The target is an acyl carrier protein from unclassified Streptomyces; the sequence shown may be one domain of it.

Target sequence: MTAQTAIDELIGRFARNSGRGTAPTEFADSEALVADLGFDSLDLVEFLAQIEEAWGFTIPDEDFTLDTFATVGAVRTYINARI

Starting binder, a minibinder of 94 residues: GPGETRSATFEARYRARAKSGREYDVRAAARVRVRNGKARVRAFALARAGDEPILIALPAGDFDPRRDPSVEERIAELFMRFMKERVKEVLDEQ

The two are predicted to dock like this:
Amino acid sequence: MTAQTAIDELIGRFARNSGRGTAPTEFADSEALVADLGFDSLDLVEFLAQIEEAWGFTIPDEDFTLDTFATVGAVRTYINARI
Amino acid sequence: GPGETRSATFEARYRARAKSGREYDVRAAARVRVRNGKARVRAFALARAGDEPILIALPAGDFDPRRDPSVEERIAELFMRFMKERVKEVLDEQ
């Protein structure tokens, strides 16, 4: 299983717009976690915690910004840079 | 043994009114992780007044828990205060 597949499976556990005609693990980089995938504030805090648990790193305070986790592509880039 | 990590997630829903008079439904959530007497908070809020949500993040950081038998309850009180202040600041700038 690739890192992107594992990232996509984690995103899929939180996405609420899974009623599209594609599997949740086929997210486009441009999809916004909130606006397009329906993450709420609870989803975001749990999602970030699960990223830290899954890949064994701590998101430093300077990276805790809205831009860092705004889209699927941003999340993929962030995680891949640290594994 | 290794430092035991305790964590809790807190959620709140409330209405906020910006100085413009615009009202928002706010959904806020925080996760607190306590390890070795230090607490780290990660928090977000979504504010909706129509179909356009505003995502708000509480700046992350560690802070020392007060000497208190229930550190999680005290952190929740601090989180709610800080988040509401931050949300108000952001909404007032809209």

Every structure and every outcome below is computed, so a change in binding is a forecast and not a measurement.

The variant A60L swaps a small loop residue of the binder for a larger nonpolar one. It is computed to be neutral, and the baseline stays as it is. In the baseline, A60 only grazes target residues D61 and F64; L60 holds no lasting contact with the target at all. Around it, binder R42 takes over the salt bridge to target E52 that R40 had made, and binder A57 moves from target L66 to T65. Probably the added nonpolar bulk finds nothing to bury against, so it brings no gain.

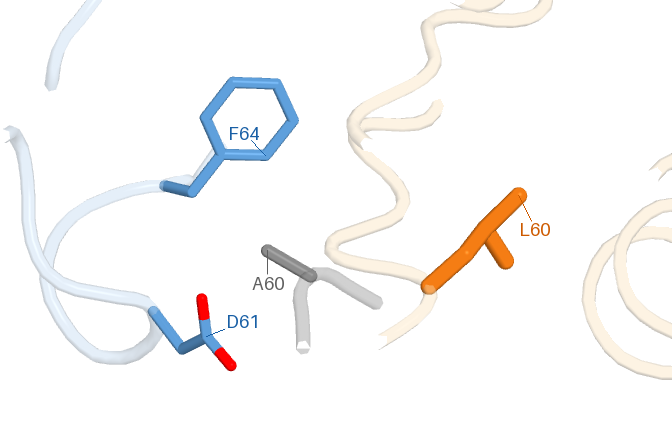
Close-up of A60L, with the old side chain in gray, the new one in orange and target residues D61 and F64 in blue. Dashes in these pictures mark polar contacts in a single prediction; the text goes by what most predictions agree on, which may be fewer bonds.

Next come three swaps together, E11I/F44L/A60V. This variant is expected to be a weaker binder, and the baseline is kept. On strand 1, I11 still rests against target L42, as E11 did. On strand 3, F44 touches target S41, L44, V45, L48, F64 and L66, while L44 of the binder keeps only L44, V45 and F64 of the target. In the loop, V60 gains a backbone H-bond to target D61. Binder R33 loses its salt bridge to E52, though R42 gains one there. The smaller, non-aromatic side chain at 44 may fill the nonpolar patch less well, but the three swaps are not separated.

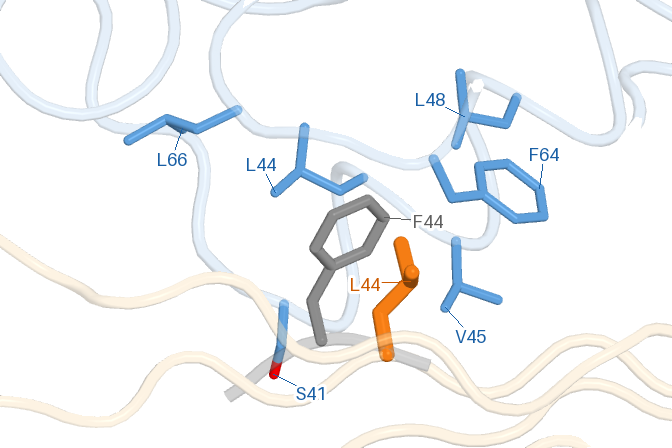
Close-up of F44L, with target residues S41, L44, V45, L48, F64 and L66.

The variant A29V/R40N/R42F changes one residue on strand 2 and two on strand 3. It is predicted to weaken binding by a large margin, so the baseline stands. V29 keeps the contacts of A29 with target S41, L42 and V45. R40 gives up its salt bridge to target E52, and N40 merely brushes I59 and D61. R42 had paired with target D61, H-bonded to the backbone of I59 and lain against F64; F42 touches only L48 and F64. Binder T9 and E11 also lose their contacts with E46 and L42. A likely reason is that two positive charges disappear from a stretch of target rich in acidic residues.

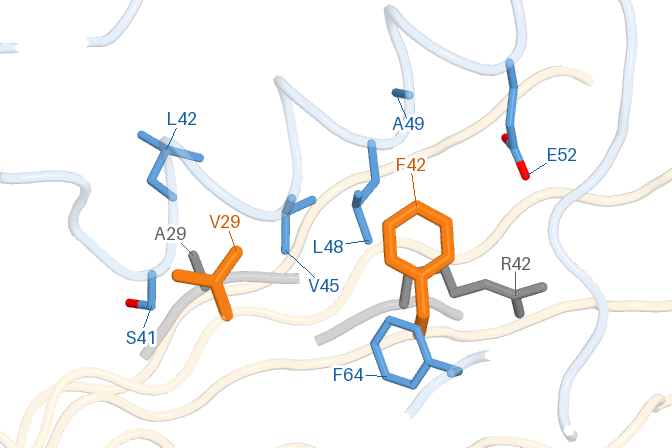
Close-up of R42F and A29V, with target residues S41, L42, V45, L48, A49, E52 and F64.

In A29S/R33N/R42M/P53E, four binder residues on strands 2, 3 and 4 change at once. The variant is computed to be strongly unfavorable and is not carried forward. S29 keeps the contacts of A29 and adds H-bonds to target S41 and to the backbone of L42. R33 loses its salt bridges to target E52 and E53, and N33 puts nothing lasting in their place. M42 lies against A49 and F64 but drops the links to D61 and I59, while E53 touches V34 and A35 only lightly. The lost arginine charges may outweigh the new H-bonds, though the blame cannot be divided among the swaps.

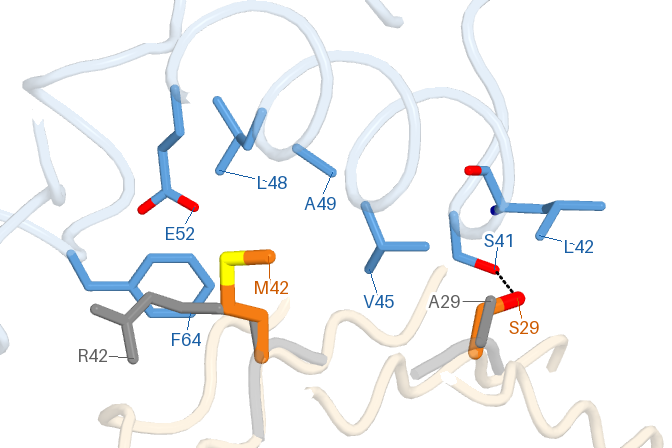
Close-up of R42M and A29S, with target residues S41, L42, V45, L48, A49, E52 and F64.

R31Y is a single swap on strand 2 of the binder. It is expected to be a weaker binder, and the baseline does not change. R31 lies along target V45 and A49 and forms a salt bridge with E46. Y31 keeps the two nonpolar contacts but not the salt bridge, and binder T9 loses its H-bond to the same glutamate. Tyrosine carries no positive charge to pair with E46, which may account for the loss here.

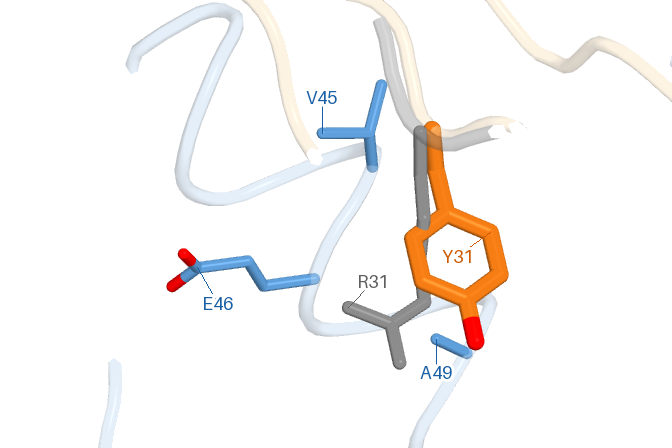
Close-up of R31Y, with target residues V45, E46 and A49.

With A29I, the small residue in the middle of strand 2 becomes a bulky nonpolar one, and nothing else is altered. This variant is predicted to weaken binding greatly, so the baseline remains. A29 sits against target S41, L42 and V45. For I29 the model settles on no trustworthy placement, so the new contacts cannot be read. The larger side chain may simply not fit in the space that alanine occupies.

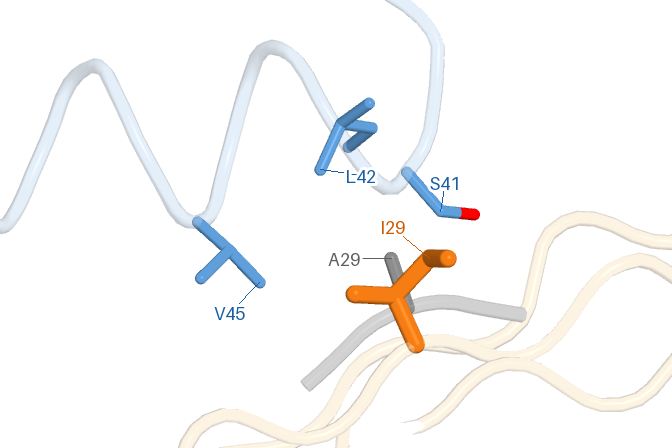
Close-up of A29I, with target residues S41, L42 and V45.

The variant T9I/L46V/G61V places three branched nonpolar residues on strands 1, 3 and 5. It is predicted to strengthen binding, and it becomes the new baseline. T9 had an H-bond to target E46; I9 instead lies against L42 and E46. L46 touched V34 and D40, whereas V46 touches V34 and S41. V61 makes no lasting contact with the target. Elsewhere, binder R40 trades its salt bridge with E52 for one with D61, R42 gains one with E52, and P53 now meets V34. The extra nonpolar contact on strand 1 may help, but no single swap can be credited.

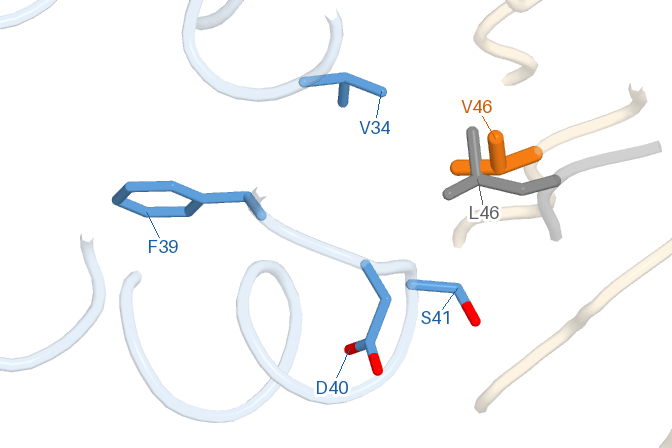
Close-up of L46V, with target residues V34, F39, D40 and S41.

Built on that new baseline, E11M/R31F/A43D/V46M alters strands 1, 2 and 3 of the binder. It is computed to be highly unfavorable, and it is set aside. Before the swaps, E11 touches target L42, R31 lies on V45 and A49, A43 grazes V45 and F64, and V46 sits against V34 and S41. Afterwards the model gives no reliable pose, so none of the new side chains can be assigned a contact. One plausible strain is D43, which puts a negative charge near nonpolar target residues, but the contacts cannot settle the cause.

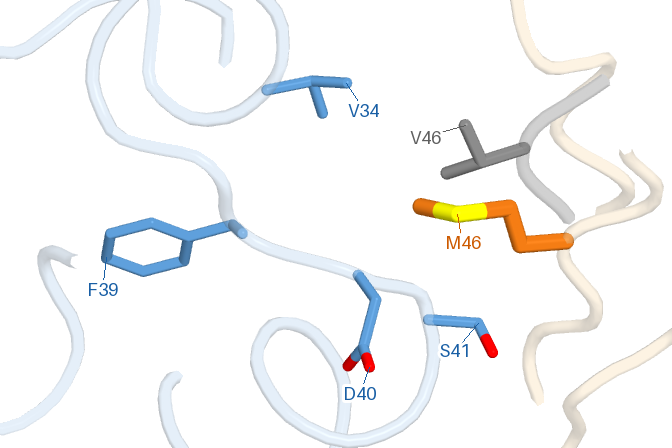
Close-up of V46M, with target residues V34, F39, D40 and S41.

A57L enlarges one nonpolar residue on strand 4. The variant is expected to be a stronger binder, and it is carried forward as the baseline. A57 reaches target T65 and L66; L57 covers both and adds F64. Binder I9 gains V45 but lets go of E46, while R42 gains L48 and loses its salt bridge with E52. Because this swap stands alone, the improvement belongs to it, most likely because leucine offers more nonpolar surface to F64 and L66.

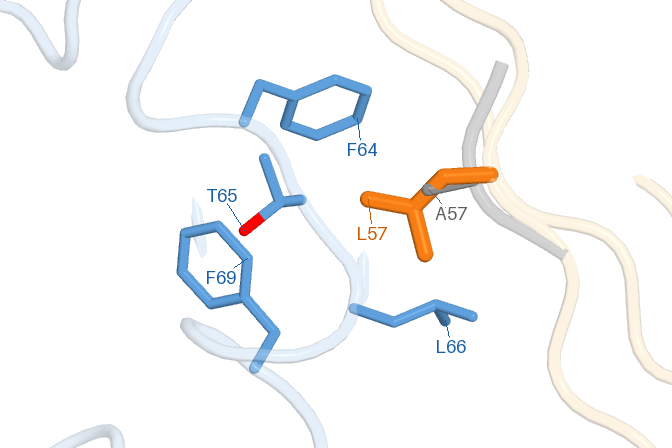
Close-up of A57L, with target residues F64, T65, L66 and F69.

The variant A29E/A30V/R48P/P53E touches strands 2, 3 and 4. It is predicted to weaken binding severely, and the baseline holds. A29 had contacted target S41 and L42, and P53 had contacted V34 and A35, while A30 and R48 only skimmed V45 and V34. No dependable pose emerges for the variant, so its contacts are unknown. Glutamate at 29 and 53 would put charge where small or nonpolar residues had met the target, a possible reason that remains untested swap by swap.

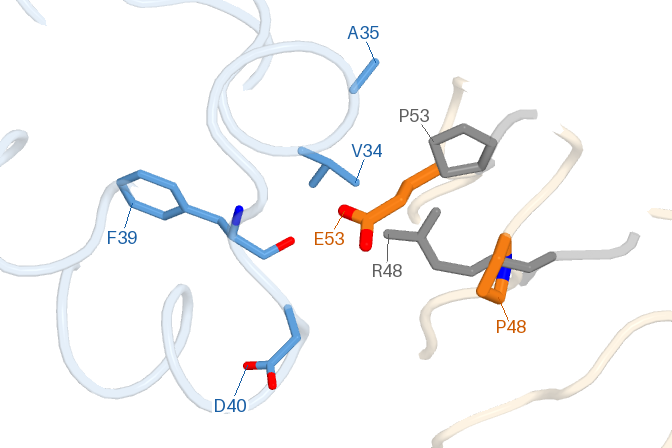
Close-up of P53E and R48P, the variant laid onto the earlier design's pose, with target residues V34, A35, F39 and D40.

In A28L/A43N/L55D, one residue changes on each of strands 2, 3 and 4. The variant is computed to be strongly unfavorable, leaving the baseline in place. A28 had brushed target S41, and L28 has no lasting contact. N43 stays close to V45 and F64 without holding either firmly. L55 had rested on V34 and L66, but D55 keeps only L66. The whole pose shifts, and binder R42, V46 and P53 lose L48, V34 and A35 respectively. A charged aspartate suits a nonpolar patch poorly, which may be part of the cause.

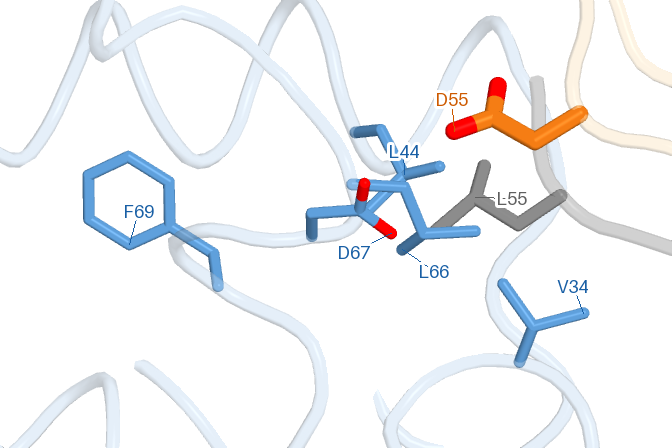
Close-up of L55D, with target residues V34, L44, L66, D67 and F69.

A28G/A30M/E52K/D62T combines two swaps on strand 2 with one each on strands 4 and 5. This variant is predicted to strengthen binding, and it replaces the baseline. G28 and M30 graze target S41 and V45 much as the old residues did, and binder position 52 stays clear of the target. The direct change is at 62: D62 had no lasting contact, while T62 forms a backbone H-bond to target D61 and a further H-bond to that residue. Binder R33 also gains a salt bridge with target E53. Removing a negative charge near acidic D61 may help, though the swaps are not separated.

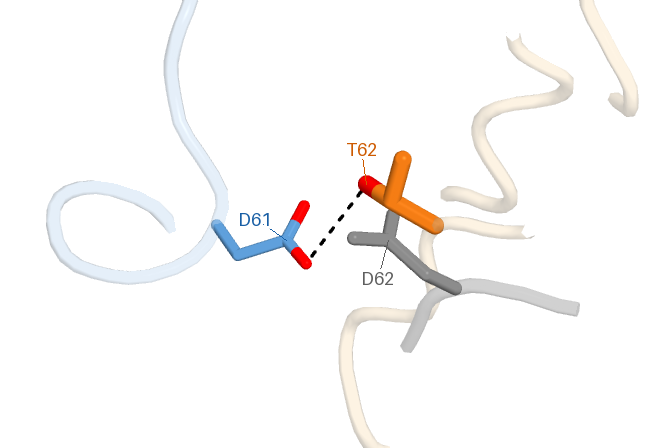
Close-up of D62T, the old binder laid onto the new pose, with target residue D61.

I56V trims one nonpolar residue on strand 4. It is computed to make no real difference, and the baseline is unchanged. Neither I56 nor V56 has a lasting contact with the target, and no other contact changes. The two side chains are alike in character, and the position appears to lie away from the interface.

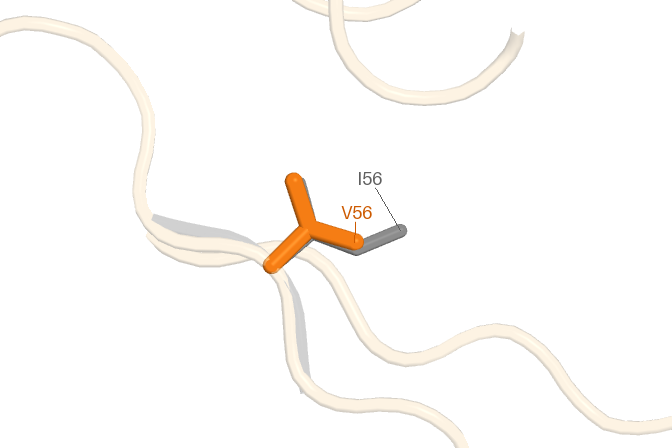
Close-up of I56V, where no target residue is close enough to be drawn.

The variant I9V/R27M/L57R/T62Q changes strands 1, 2, 4 and 5 together. It is expected to be a much weaker binder, so the baseline is retained. V9 keeps target L42 but not E46, and M27 preserves the backbone H-bond to S41. R57 H-bonds to the backbone of F64 and still touches F64 and T65, but it no longer reaches L66. Q62 has neither of the links that T62 made to D61. A charged side chain at 57 probably suits this nonpolar patch less well than leucine, although the other swaps may contribute.

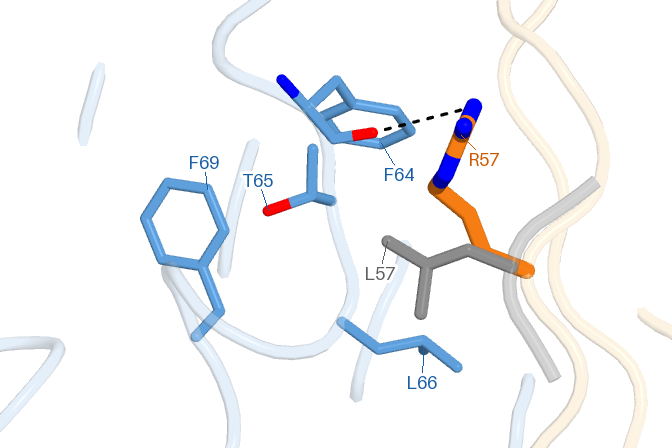
Close-up of L57R, with target residues F64, T65, L66 and F69.

G28A puts alanine back at one position on strand 2. The variant is predicted to bind about as well as the baseline, which is kept. Both G28 and A28 only skim target S41, and binder I9 picks up a contact with V45. The difference is a single small nonpolar group at a place of slight contact, which probably explains why so little changes.

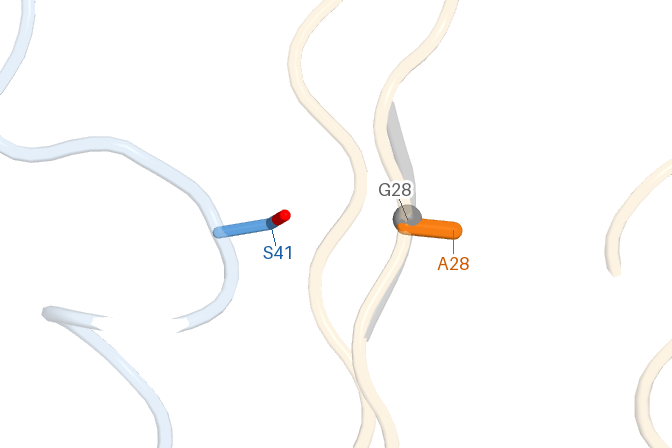
Close-up of G28A, with target residue S41.

R42W exchanges a charged residue on strand 3 for a large aromatic one. It is predicted to weaken binding, and the baseline stays. R42 forms a salt bridge with target D61, H-bonds to the backbone of I59, and touches L48, D61 and F64. W42 spreads over L48, A49, E52 and F64 but loses the links to D61 and I59. Binder R40 partly compensates with a salt bridge to E52 and an H-bond to the backbone of I59, while R33 loses its salt bridge to E53. Tryptophan adds surface but no charge, and next to acidic D61 that seems a poor trade.

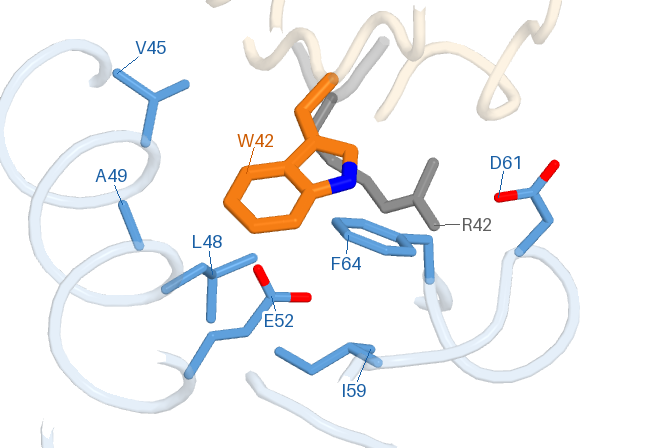
Close-up of R42W, with target residues V45, L48, A49, E52, I59, D61 and F64.

I9T restores a smaller, polar residue on strand 1. The variant is computed to be neutral, and the baseline is not replaced. I9 lies against target L42 and E46, whereas T9 only brushes L42, V45 and E46. The contacts weaken without a matching change in the prediction, so they do not explain the result; position 9 appears tolerant.

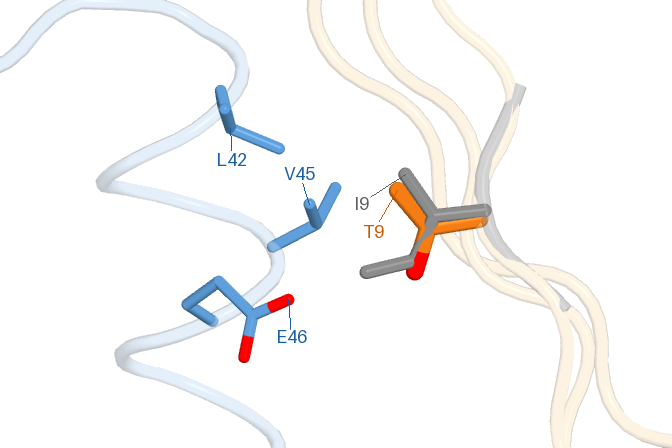
Close-up of I9T, with target residues L42, V45 and E46.

R31L/R35K/P53T/E85A brings together two swaps on strand 2, one on strand 4 and one on the helix. It is expected to bind about equally well, and the baseline is kept. L31 holds on to target V45 and A49 but loses the salt bridge with E46. K35 has no lasting contact where R35 had grazed F57 and T58, T53 only skims V34, and A85, like E85, is clear of the target. Binder I9 gains V45 and F44 gains F69, while A29 loses L42. Nonpolar contact from L31 may offset its lost charge, but the swaps could also be masking one another.

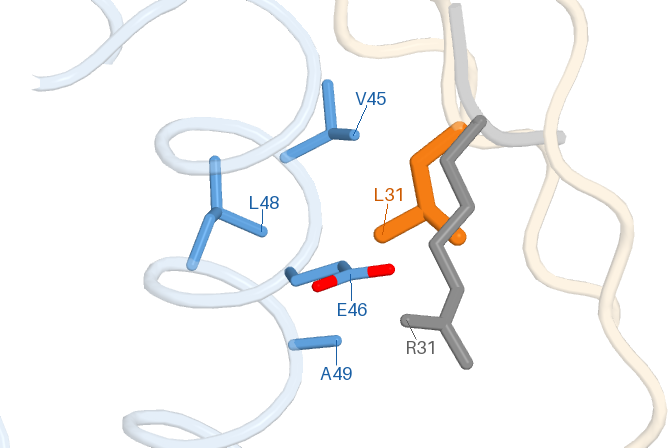
Close-up of R31L, with target residues V45, E46, L48 and A49.

The overall best is therefore the variant that introduced A28G/A30M/E52K/D62T, which also carries T9I/L46V/G61V and A57L. It is predicted to bind far more strongly than the starting design, and its modelled interface is confident.

Final binder sequence: GPGETRSAIFEARYRARAKSGREYDVRGAMRVRVRNGKARVRAFAVARAGDKPILILLPAVTFDPRRDPSVEERIAELFMRFMKERVKEVLDEQ

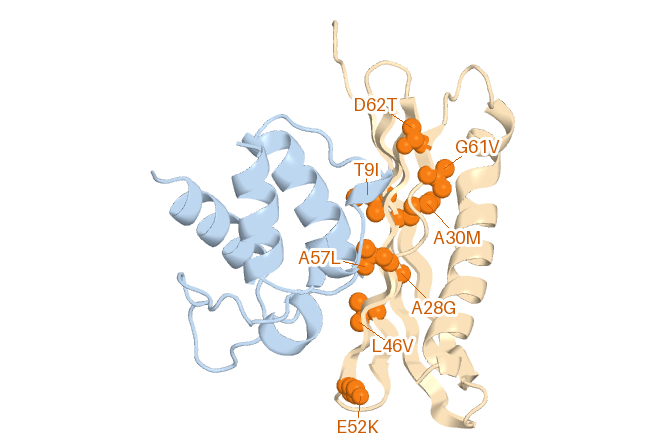
The whole final complex, with the target in pale blue, the binder in pale orange and the side chains that differ from the start as orange spheres.

What this target wants, according to the predictions, is a binder that joins a nonpolar center to a positively charged rim. The center is formed by binder F44, V46, L55 and L57, which meet target residues such as V34, L44, V45, L48, F64 and L66. The clearest lesson is at 57, where leucine alone improves on alanine. Keeping a large aromatic at 44 and nonpolar residues at 46 and 55 is also favored, but less certainly, since those positions changed only in company.

The rim is formed by arginines facing the target's acidic residues. R42 matters most clearly: tryptophan alone weakens the prediction, and phenylalanine and methionine both appear in much weaker variants. R33 pairs with E52 and E53 and seems worth keeping, though it was never tested alone. R31 is less strict. Tyrosine alone is unfavorable there, yet leucine is tolerated in a group of swaps, so its charge may be helpful without being essential.

Position 29 calls for a small residue. Isoleucine alone is strongly unfavorable, and valine, serine and glutamate all occur in variants that fare badly, so alanine is the safest choice. At 62, threonine is favored for its links to target D61, though only as part of a group. Positions 9, 28, 56 and 60 give little return: the single swaps I9T, G28A, I56V and A60L are all computed to be neutral.

The predictions advise against bulk at 29, against giving up the charge at 42, and, more tentatively, against placing acidic residues at 29, 53 or 55 or a charged one at 57. New nonpolar surface is favored where it meets a nonpolar part of the target, as at 57, and not where it merely adds size, as at 60.